# Shaping an antibody interface against a DUF1801 protein

The target is a bacterial DUF1801 domain-containing protein. Its binding site spans β-strands and adjoining loops, where hydrophobic side chains lie among lysines and arginines.

Target sequence: MATPKKAAPSKTATKPKKAPASKQDAGAFLAALDHPLKADIETVRKLILAASPEIAEGVKWNSLSFRHTDWFATVNLRSTTTIQLVMHTGAKVKDNPDFTIPDDTGLLVWLAKDRALATLGTGKTLKANTKAFTAIVKAWIKYV

The binder is an antibody Fv, with this starting sequence: VH: QITLKESGPTLVKPTQTLTLTCTFSGFSLPKLMVGVSWIRQPPGKALEWLASIDWSDGEDYNPSLKSRLTVTKDTSKNQVVLTMTNMDPVDTATYYCAREDFYGFDYWGQGTLVTVSS VL: DIQMTQSPSSLSTSVGDRVTITCRASQDISDDLAWYQQKPGKAPKLLIYDADRLESGVASRFSGSGSGTDFTFTISSLQPEDVATYFCQQYYGLVFTFGQGTKLEIK

This is the structural model for those sequences.
């Protein structure tokens, strides 16, 4: 499917899309996930949620995704050898001329003005990237 | 400014292999994190998704048709190619290519009718 | 596969009337739902994405609502150019599926 695995992710107007509330939420999705990097995905989940109490998790675009005021990060489940996330500002590319993310260690590969790939590695490499990635998340959500 | 166009044969005999090319302009797969899907519509019937290929080289296929489908891309030519083997009269349909982003299919080609008959 | 069931299958009504079309998913799909308009002989056109967001350049008389399994598409005041078939489509699962369509005609 297109940009990271399509696309799941799914009640009347009374169900807020900003908070997971059903068994098809992030927890259920992860429990059912058959992926070689599942343990490292769970590590990244915890990192992102710890970056701010305002971050919510959910299932969007058939993957684990994270939202501030809009969705901003989605795990690329097609990557089976390294943890990779699509960093974005929601379903549509947004034109914000002030959008600037410090990336001293070069974790981001930019594909559009407000879309980038974060490649974090696995195991020991992933742990080594924790501080730099958390800083990127904290900077990113100021624009989302 | 963003366009997609399907090209290929309009008449195919049963058992033959169909090859369709989607040529697109105004965007590129690796630079925009998008994909291209093939979707068909038999006359008077619902749309059926066939296959996708995306910026990360991910390929996905409708499981009911997977053994008959291959999708490839040529990024330098802005082309995506669908191959469908063992065509049958029930495969008669209008075949579309469409760009997909996070939210379904935002740009569609005009479609090409492929008739499968003896 | 996630099945999408639309209701009604066809509808005939008058210019200026409010039109409501529903779509039901066989499982929770969050708000990963799009609505398309397909005029005779033409490709589908995206109207609504993420259940309730209007695509750029689409008339404001079109709207959508819902999340989970039950979704509604509305035309607030039917216009002659709105004669078309309307489809919902889910992009929650790996296999994209479409509703069977609702054919809208004017009396």

All structures and binding outcomes here are computed predictions, not laboratory measurements. Numbering runs sequentially along each chain, without an antibody numbering scheme. Binder residues carry the label VH or VL, and unlabelled residues belong to the target. Each candidate is built from and compared with the parent sequence, the best design up to that point.

## CDR-H3 and the neighbouring light-chain loops

The first candidate combines VH F102E in CDR-H3 with VL D28N in CDR-L1, and it ranks lower. In the parent sequence, VH F102 nestles against W61, V86, H88, A91 and R115, and its backbone hydrogen-bonds to W61. VL D28 only grazes S22. The candidate cannot be placed reliably on the target, but a carboxylate is probably a poor replacement for a ring with so much packing around it.

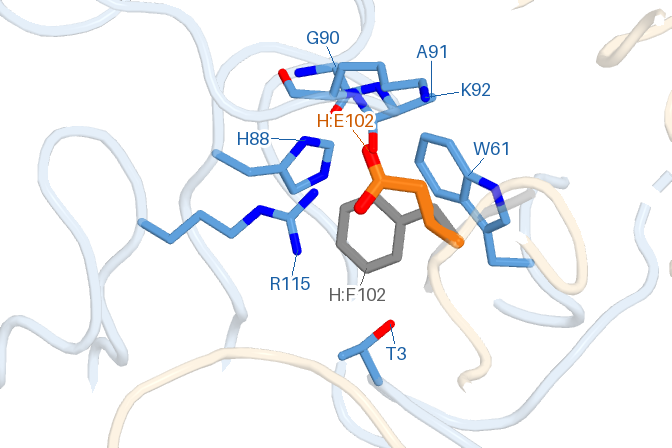
VH F102E is laid onto the parent's pose near target W61, H88 and R115, with the old side chain gray, the new one orange and target residues blue. Only one of the repeated predictions is pictured each time, with dashes for its possible hydrogen bonds; the discussion ignores those that don't recur across predictions.

With VL D50S in CDR-L2 and VL Y91V in CDR-L3, predicted affinity decreases. The original aspartate forms a salt bridge with K60, and the tyrosine rests against W61. The new contacts are uncertain. Serine lacks the charge and valine the broad aromatic face, so either substitution could be responsible.

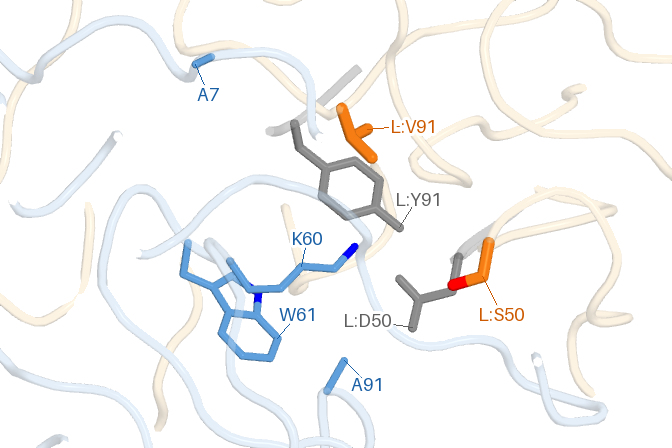
VL Y91V and VL D50S are shown with target K60, W61 and A91.

Pairing VH D101E with VL Q27S gives a predicted loss. VH D101 makes a salt bridge with R115, whereas VL Q27 has no persistent partner. Glutamate keeps the charge but adds a methylene group, which may spoil the spacing of the ion pair. No dependable model of the complex is available to confirm this.

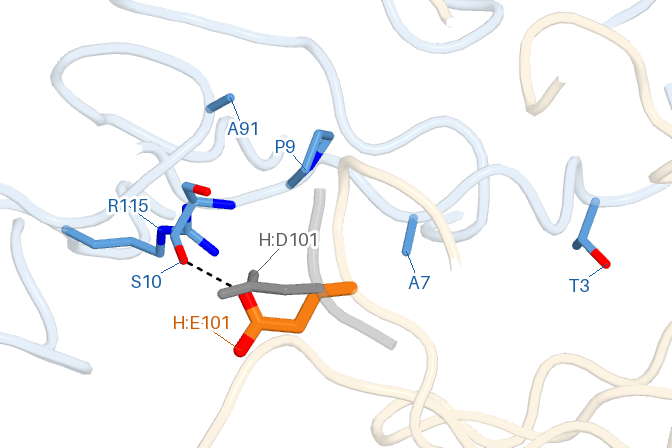
VH D101E appears with target A91 and R115.

The candidate carrying VH F102I and VL I29Y scores below the parent sequence, and its binding geometry is unresolved. Isoleucine is hydrophobic, but its branched shape may fit against W61 and H88 less well than a flat ring. VL I29 has no stable target contact, although a bulky tyrosine there could distort CDR-L1.

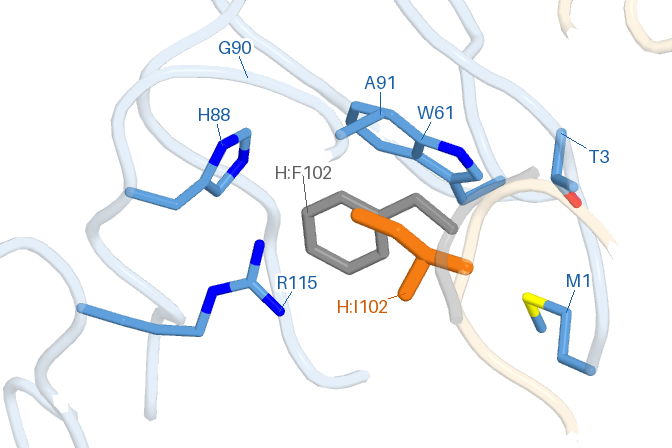
VH F102I is shown among target W61, H88, A91 and R115.

## Flanking loops and supporting framework

When VH D57G in CDR-H2 accompanies VL I29D, the modelled interaction gets weaker. Neither original residue consistently touches the target, and the candidate has no reliable pose, so contacts do not explain the result. An effect on the antibody's own loop conformations is possible.

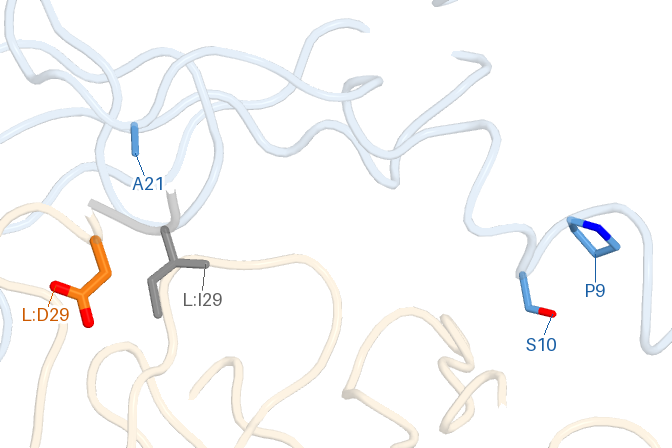
VL I29D is drawn with target P9, S10 and A21.

VH S37G together with the framework substitution VL Y49W ranks lower. VL Y49 lies against A91 and K92, while VH S37 makes no lasting contact. The larger indole might crowd that target loop, or glycine might loosen the support for CDR-H1, but the candidate's placement is too uncertain to tell.

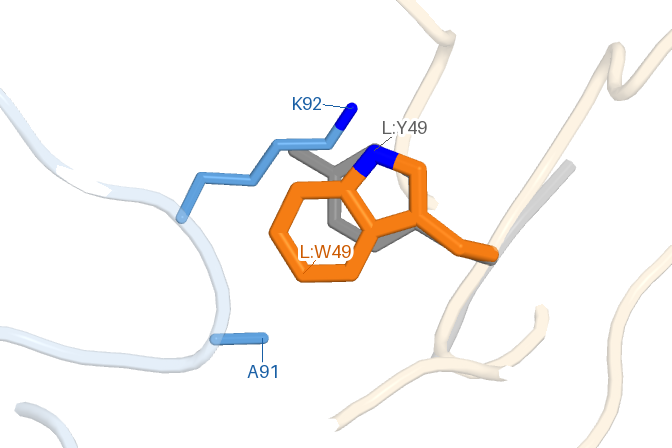
VL Y49W appears beside target A91 and K92.

Introducing VH M33S in CDR-H1 and VH Y103M in CDR-H3 decreases predicted affinity. In the parent sequence, VH M33 covers V86, L111, R115 and L117, and VH Y103 meets A91 and K92, hydrogen-bonding to the latter. No trustworthy pose emerges. Serine plausibly leaves the hydrophobic strand surface poorly covered, though its effect is not isolated.

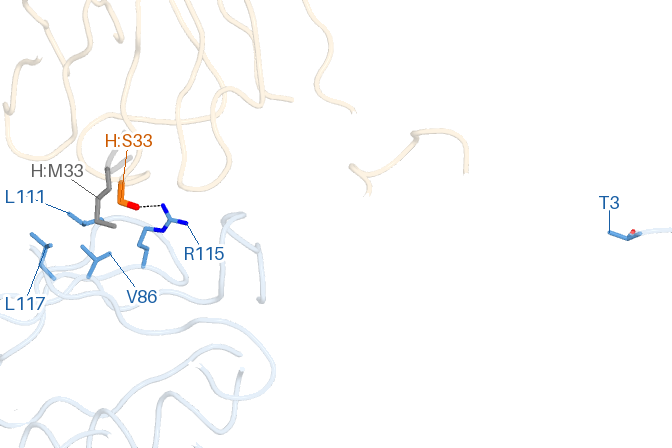
VH M33S is shown with target V86, L111, R115 and L117.

Combining VH Y103K with VL S30N produces a large predicted gain. The lysine keeps the tyrosine's packing against A91 but gives up its contacts with K92. VL N30 brushes D25 and V59, where the serine brushed K60.

The Fv also shifts. VH K31 now reaches A112 and R115, while packing is lost between VH M33 and L111, VL D32 and K60, and VL Y49 and K92. The local contacts do not readily explain so large a gain, which may reflect a better overall fit. Both substitutions enter the parent sequence.

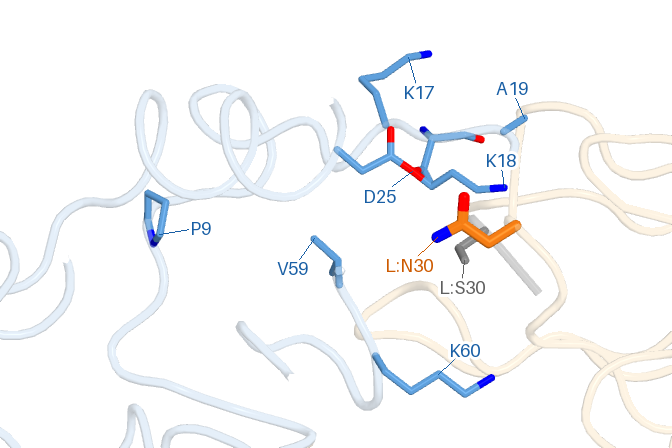
VL S30N is drawn with target D25, V59 and K60.

## The rim of the interface

VL R53I in CDR-L2 and VL L94N in CDR-L3 leave the ranking about the same. The pose shifts, the salt bridge from VL R53 to D70 disappears, and packing against N62 dwindles to a light touch. These contacts appear dispensable here, perhaps because water solvates the freed groups well. Neither substitution is kept.

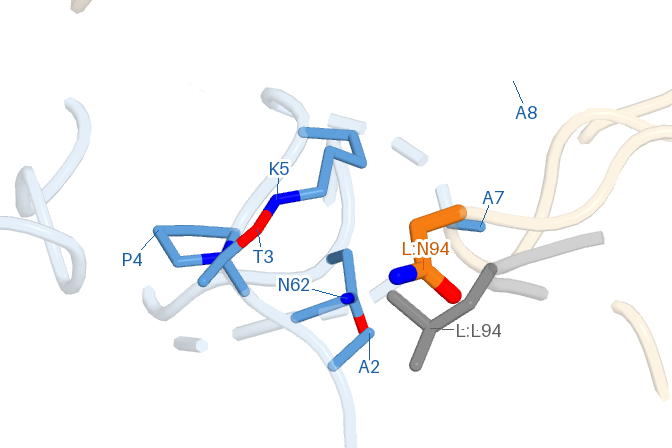
VL L94N appears with target N62 and N-terminal residues including T3 and P4.

The candidate with VH E59Y and VL N30Q scores far below the parent sequence. VH E59 only skims K5 and R78, just as VL N30 skims D25 and V59. Such faint contacts hardly account for the size of the loss, and the new pose is unreliable. Removing an acid near basic target residues may contribute, as may lengthening the amide side chain.

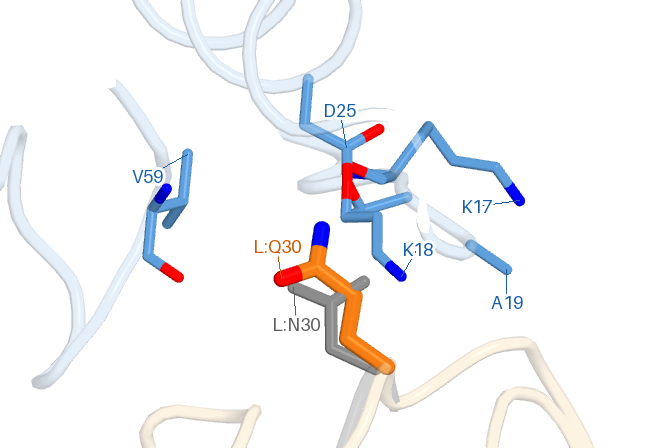
VL N30Q is laid onto the parent's pose near target D25 and V59.

## CDR-H1 and the strand surface

With the adjacent substitutions VH K31I and VH L32P, predicted affinity increases. Isoleucine still leans on R115 but, unlike lysine, brings no positive charge close to it. In the shifted pose, proline retains leucine's packing against V86, L111 and L117 and its backbone hydrogen bond to R115, although packing against A112 and A116 falls away. Reduced repulsion and a stiffer loop are both reasonable explanations. The pair is carried forward.

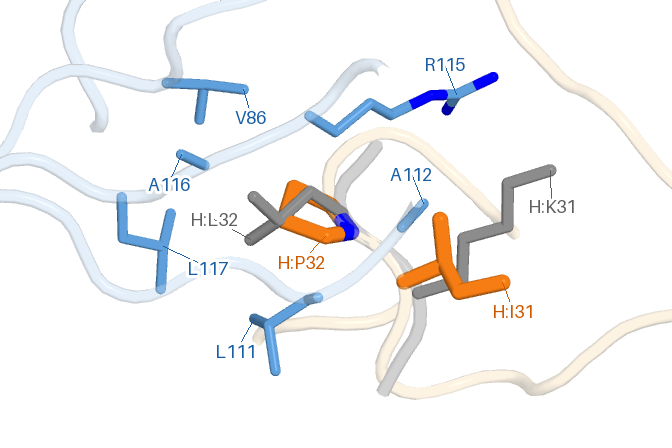
VH L32P and VH K31I are shown with target V86, L111, R115 and L117.

VH M33Y with VH S56A makes the modelled interaction much weaker. The pose shifts, yet tyrosine contacts W61, T74 and V86, as methionine does in the current parent sequence. Alanine cannot make serine's hydrogen bond to R78. Elsewhere, VH F102 loses its packing against G90, and VH P32 gains packing against R115. The missing hydroxyl may matter, or a rigid ring may fit less comfortably than flexible methionine among the same neighbours.

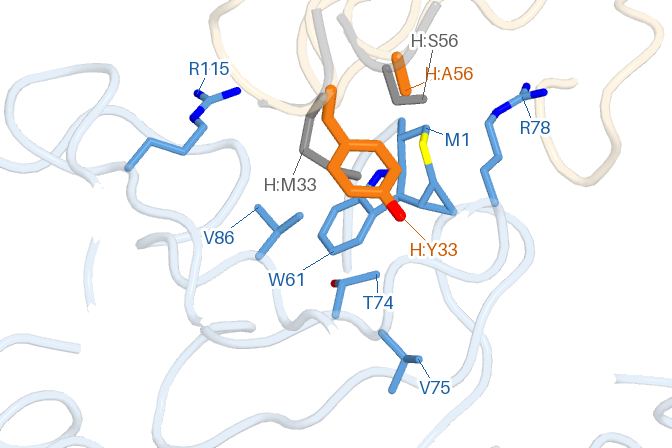
VH M33Y and VH S56A appear with target W61, T74, R78 and V86.

## Around the target's W61, R78 and K92 loops

Adding VH G104L in CDR-H3 and VL Y92I in CDR-L3 gives a candidate that ranks higher. The leucine only grazes A91 and K92, where glycine had no regular contact. The isoleucine keeps tyrosine's faint touch on N62 and loses that on Q24.

Clearer changes occur nearby as the pose adjusts: VH K103 settles against W61, and VH D106 and VL E55 form salt bridges with K92. The benefit may therefore be indirect, arising from how the loops sit. Both substitutions join the parent sequence.

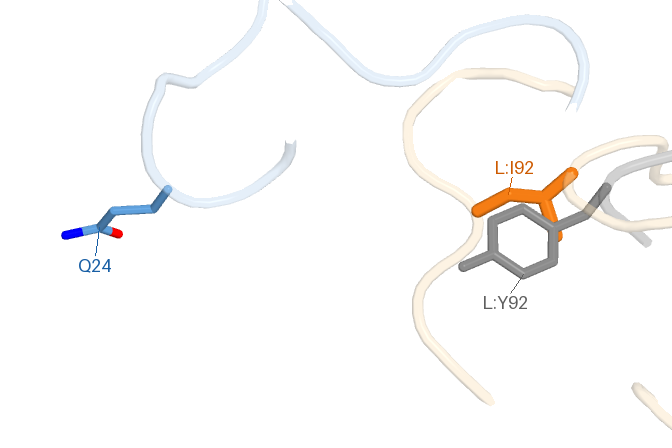
VL Y92I is drawn with target Q24.

VH L104Y combined with VL Y49D brings a predicted loss. The new tyrosine rests on A91, but the aspartate scarcely reaches K92, against which VL Y49 was packed. The VH D106 salt bridge to K92 also disappears. Meanwhile, hydrogen bonds form from VH S56 to N76 and from VL N30 to S22, and VL R53 is no longer close to the like-charged K94. Altered packing around K92 may outweigh these additions. An acid placed near a lysine does not necessarily pair with it.

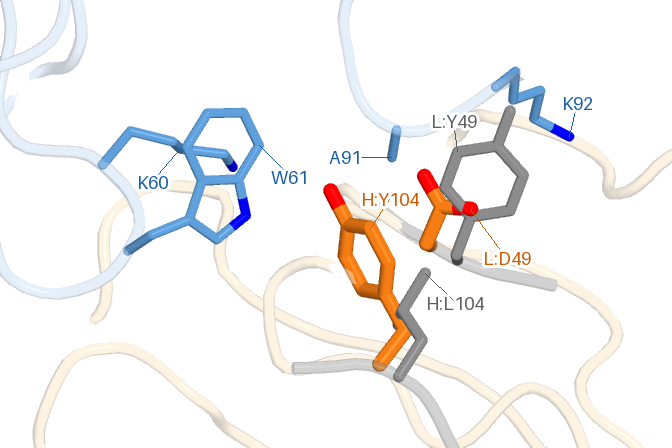
VH L104Y and VL Y49D are shown with target K60, W61, A91 and K92.

Predicted affinity is essentially unchanged by VH S56T and VL E55Y. Threonine preserves serine's packing against R78 and adds a hydrogen bond to it. As the pose shifts, however, VH D54 loses its salt bridge with R78. K92 loses its bridges to VL E55 and VH D106 and now lies near the positive VL R53, while the new tyrosine finds no steady partner. Gains and losses may cancel, or these bridges may contribute little. The parent sequence is retained.

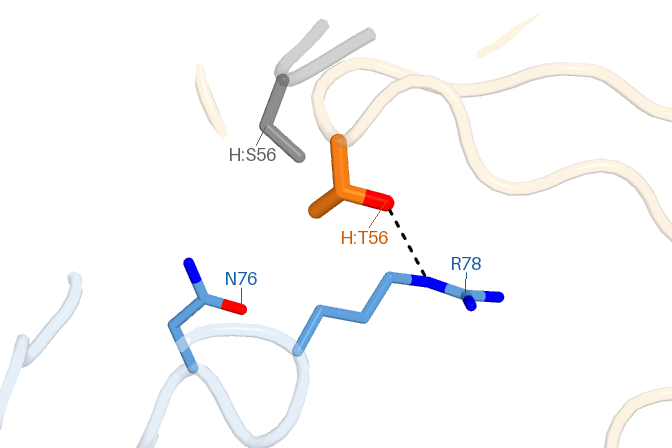
VH S56T appears beside target N76 and R78.

The candidate bearing VH F102L and VL L94I scores below the parent sequence. VH L102 keeps the backbone hydrogen bond to W61 and the packing against W61, A91 and R115, but no longer lies against H88 or G90. VL I94 has only a glancing contact with N62, where leucine packed. New contacts from VH I31 to A112, VH P32 to R115 and VH K103 to N62 do not make up the difference. Because reduced packing at N62 is tolerated in an earlier candidate, the missing phenyl ring is the likelier cause.

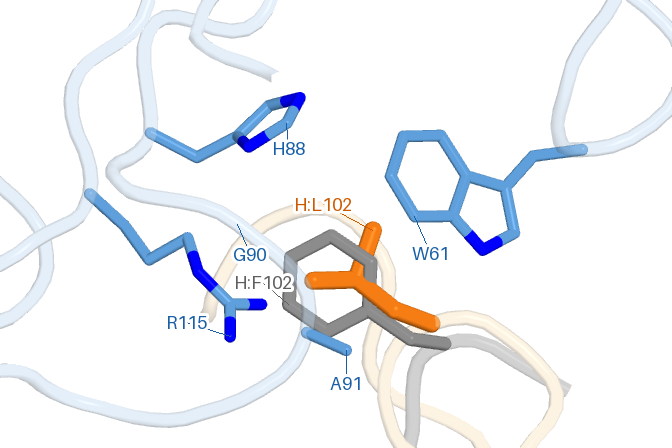
VH F102L is shown among target W61, H88, G90, A91 and R115.

## The assembled interface

The best design carries VH K31I, L32P, Y103K and G104L, together with VL S30N and Y92I. It ranks far higher than the start, and its interface is predicted with confidence.

Final sequence: VH: QITLKESGPTLVKPTQTLTLTCTFSGFSLPIPMVGVSWIRQPPGKALEWLASIDWSDGEDYNPSLKSRLTVTKDTSKNQVVLTMTNMDPVDTATYYCAREDFKLFDYWGQGTLVTVSS VL: DIQMTQSPSSLSTSVGDRVTITCRASQDINDDLAWYQQKPGKAPKLLIYDADRLESGVASRFSGSGSGTDFTFTISSLQPEDVATYFCQQYIGLVFTFGQGTKLEIK

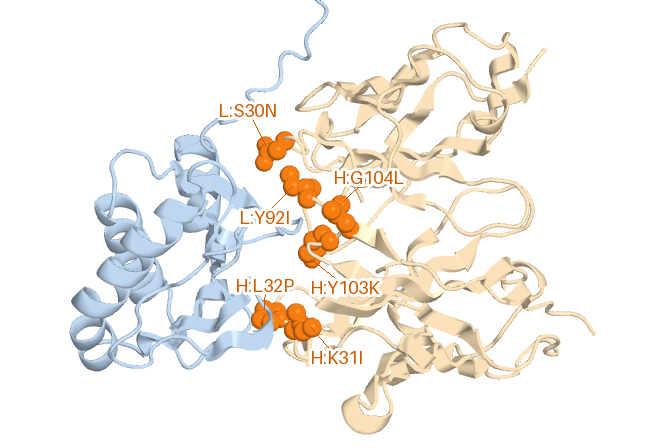
The final complex shows the target in pale blue and the binder in pale orange, with side chains that differ from the start as orange spheres.

The predictions favor a nonpolar centre bordered by acidic residues. At the centre, phenylalanine at VH 102 meets W61, H88 and their neighbours, while VH P32, M33 and W55 cover the strand surface around V86 and L117. An uncharged side chain at VH 31 appears to suit R115. Around this centre, VH D101 pairs with R115, VH D54 and D60 with R78, and VL D31, D32 and D50 with K60. The favored combinations also include VH K103 with VL N30, and VH L104 with VL I92.

Because substitutions come in pairs, preferences at single positions remain inferences. The salt bridges to D70 and K92 seem open to exchange. The predictions argue against replacing the rings of VH F102, VL Y49 or VL Y91, putting a small polar or aromatic residue at VH 33, lengthening VH D101 or VL N30, and removing the acids at VH 59 or VL 50. They also favor preserving VL I29, which may support its loop without steadily touching the target.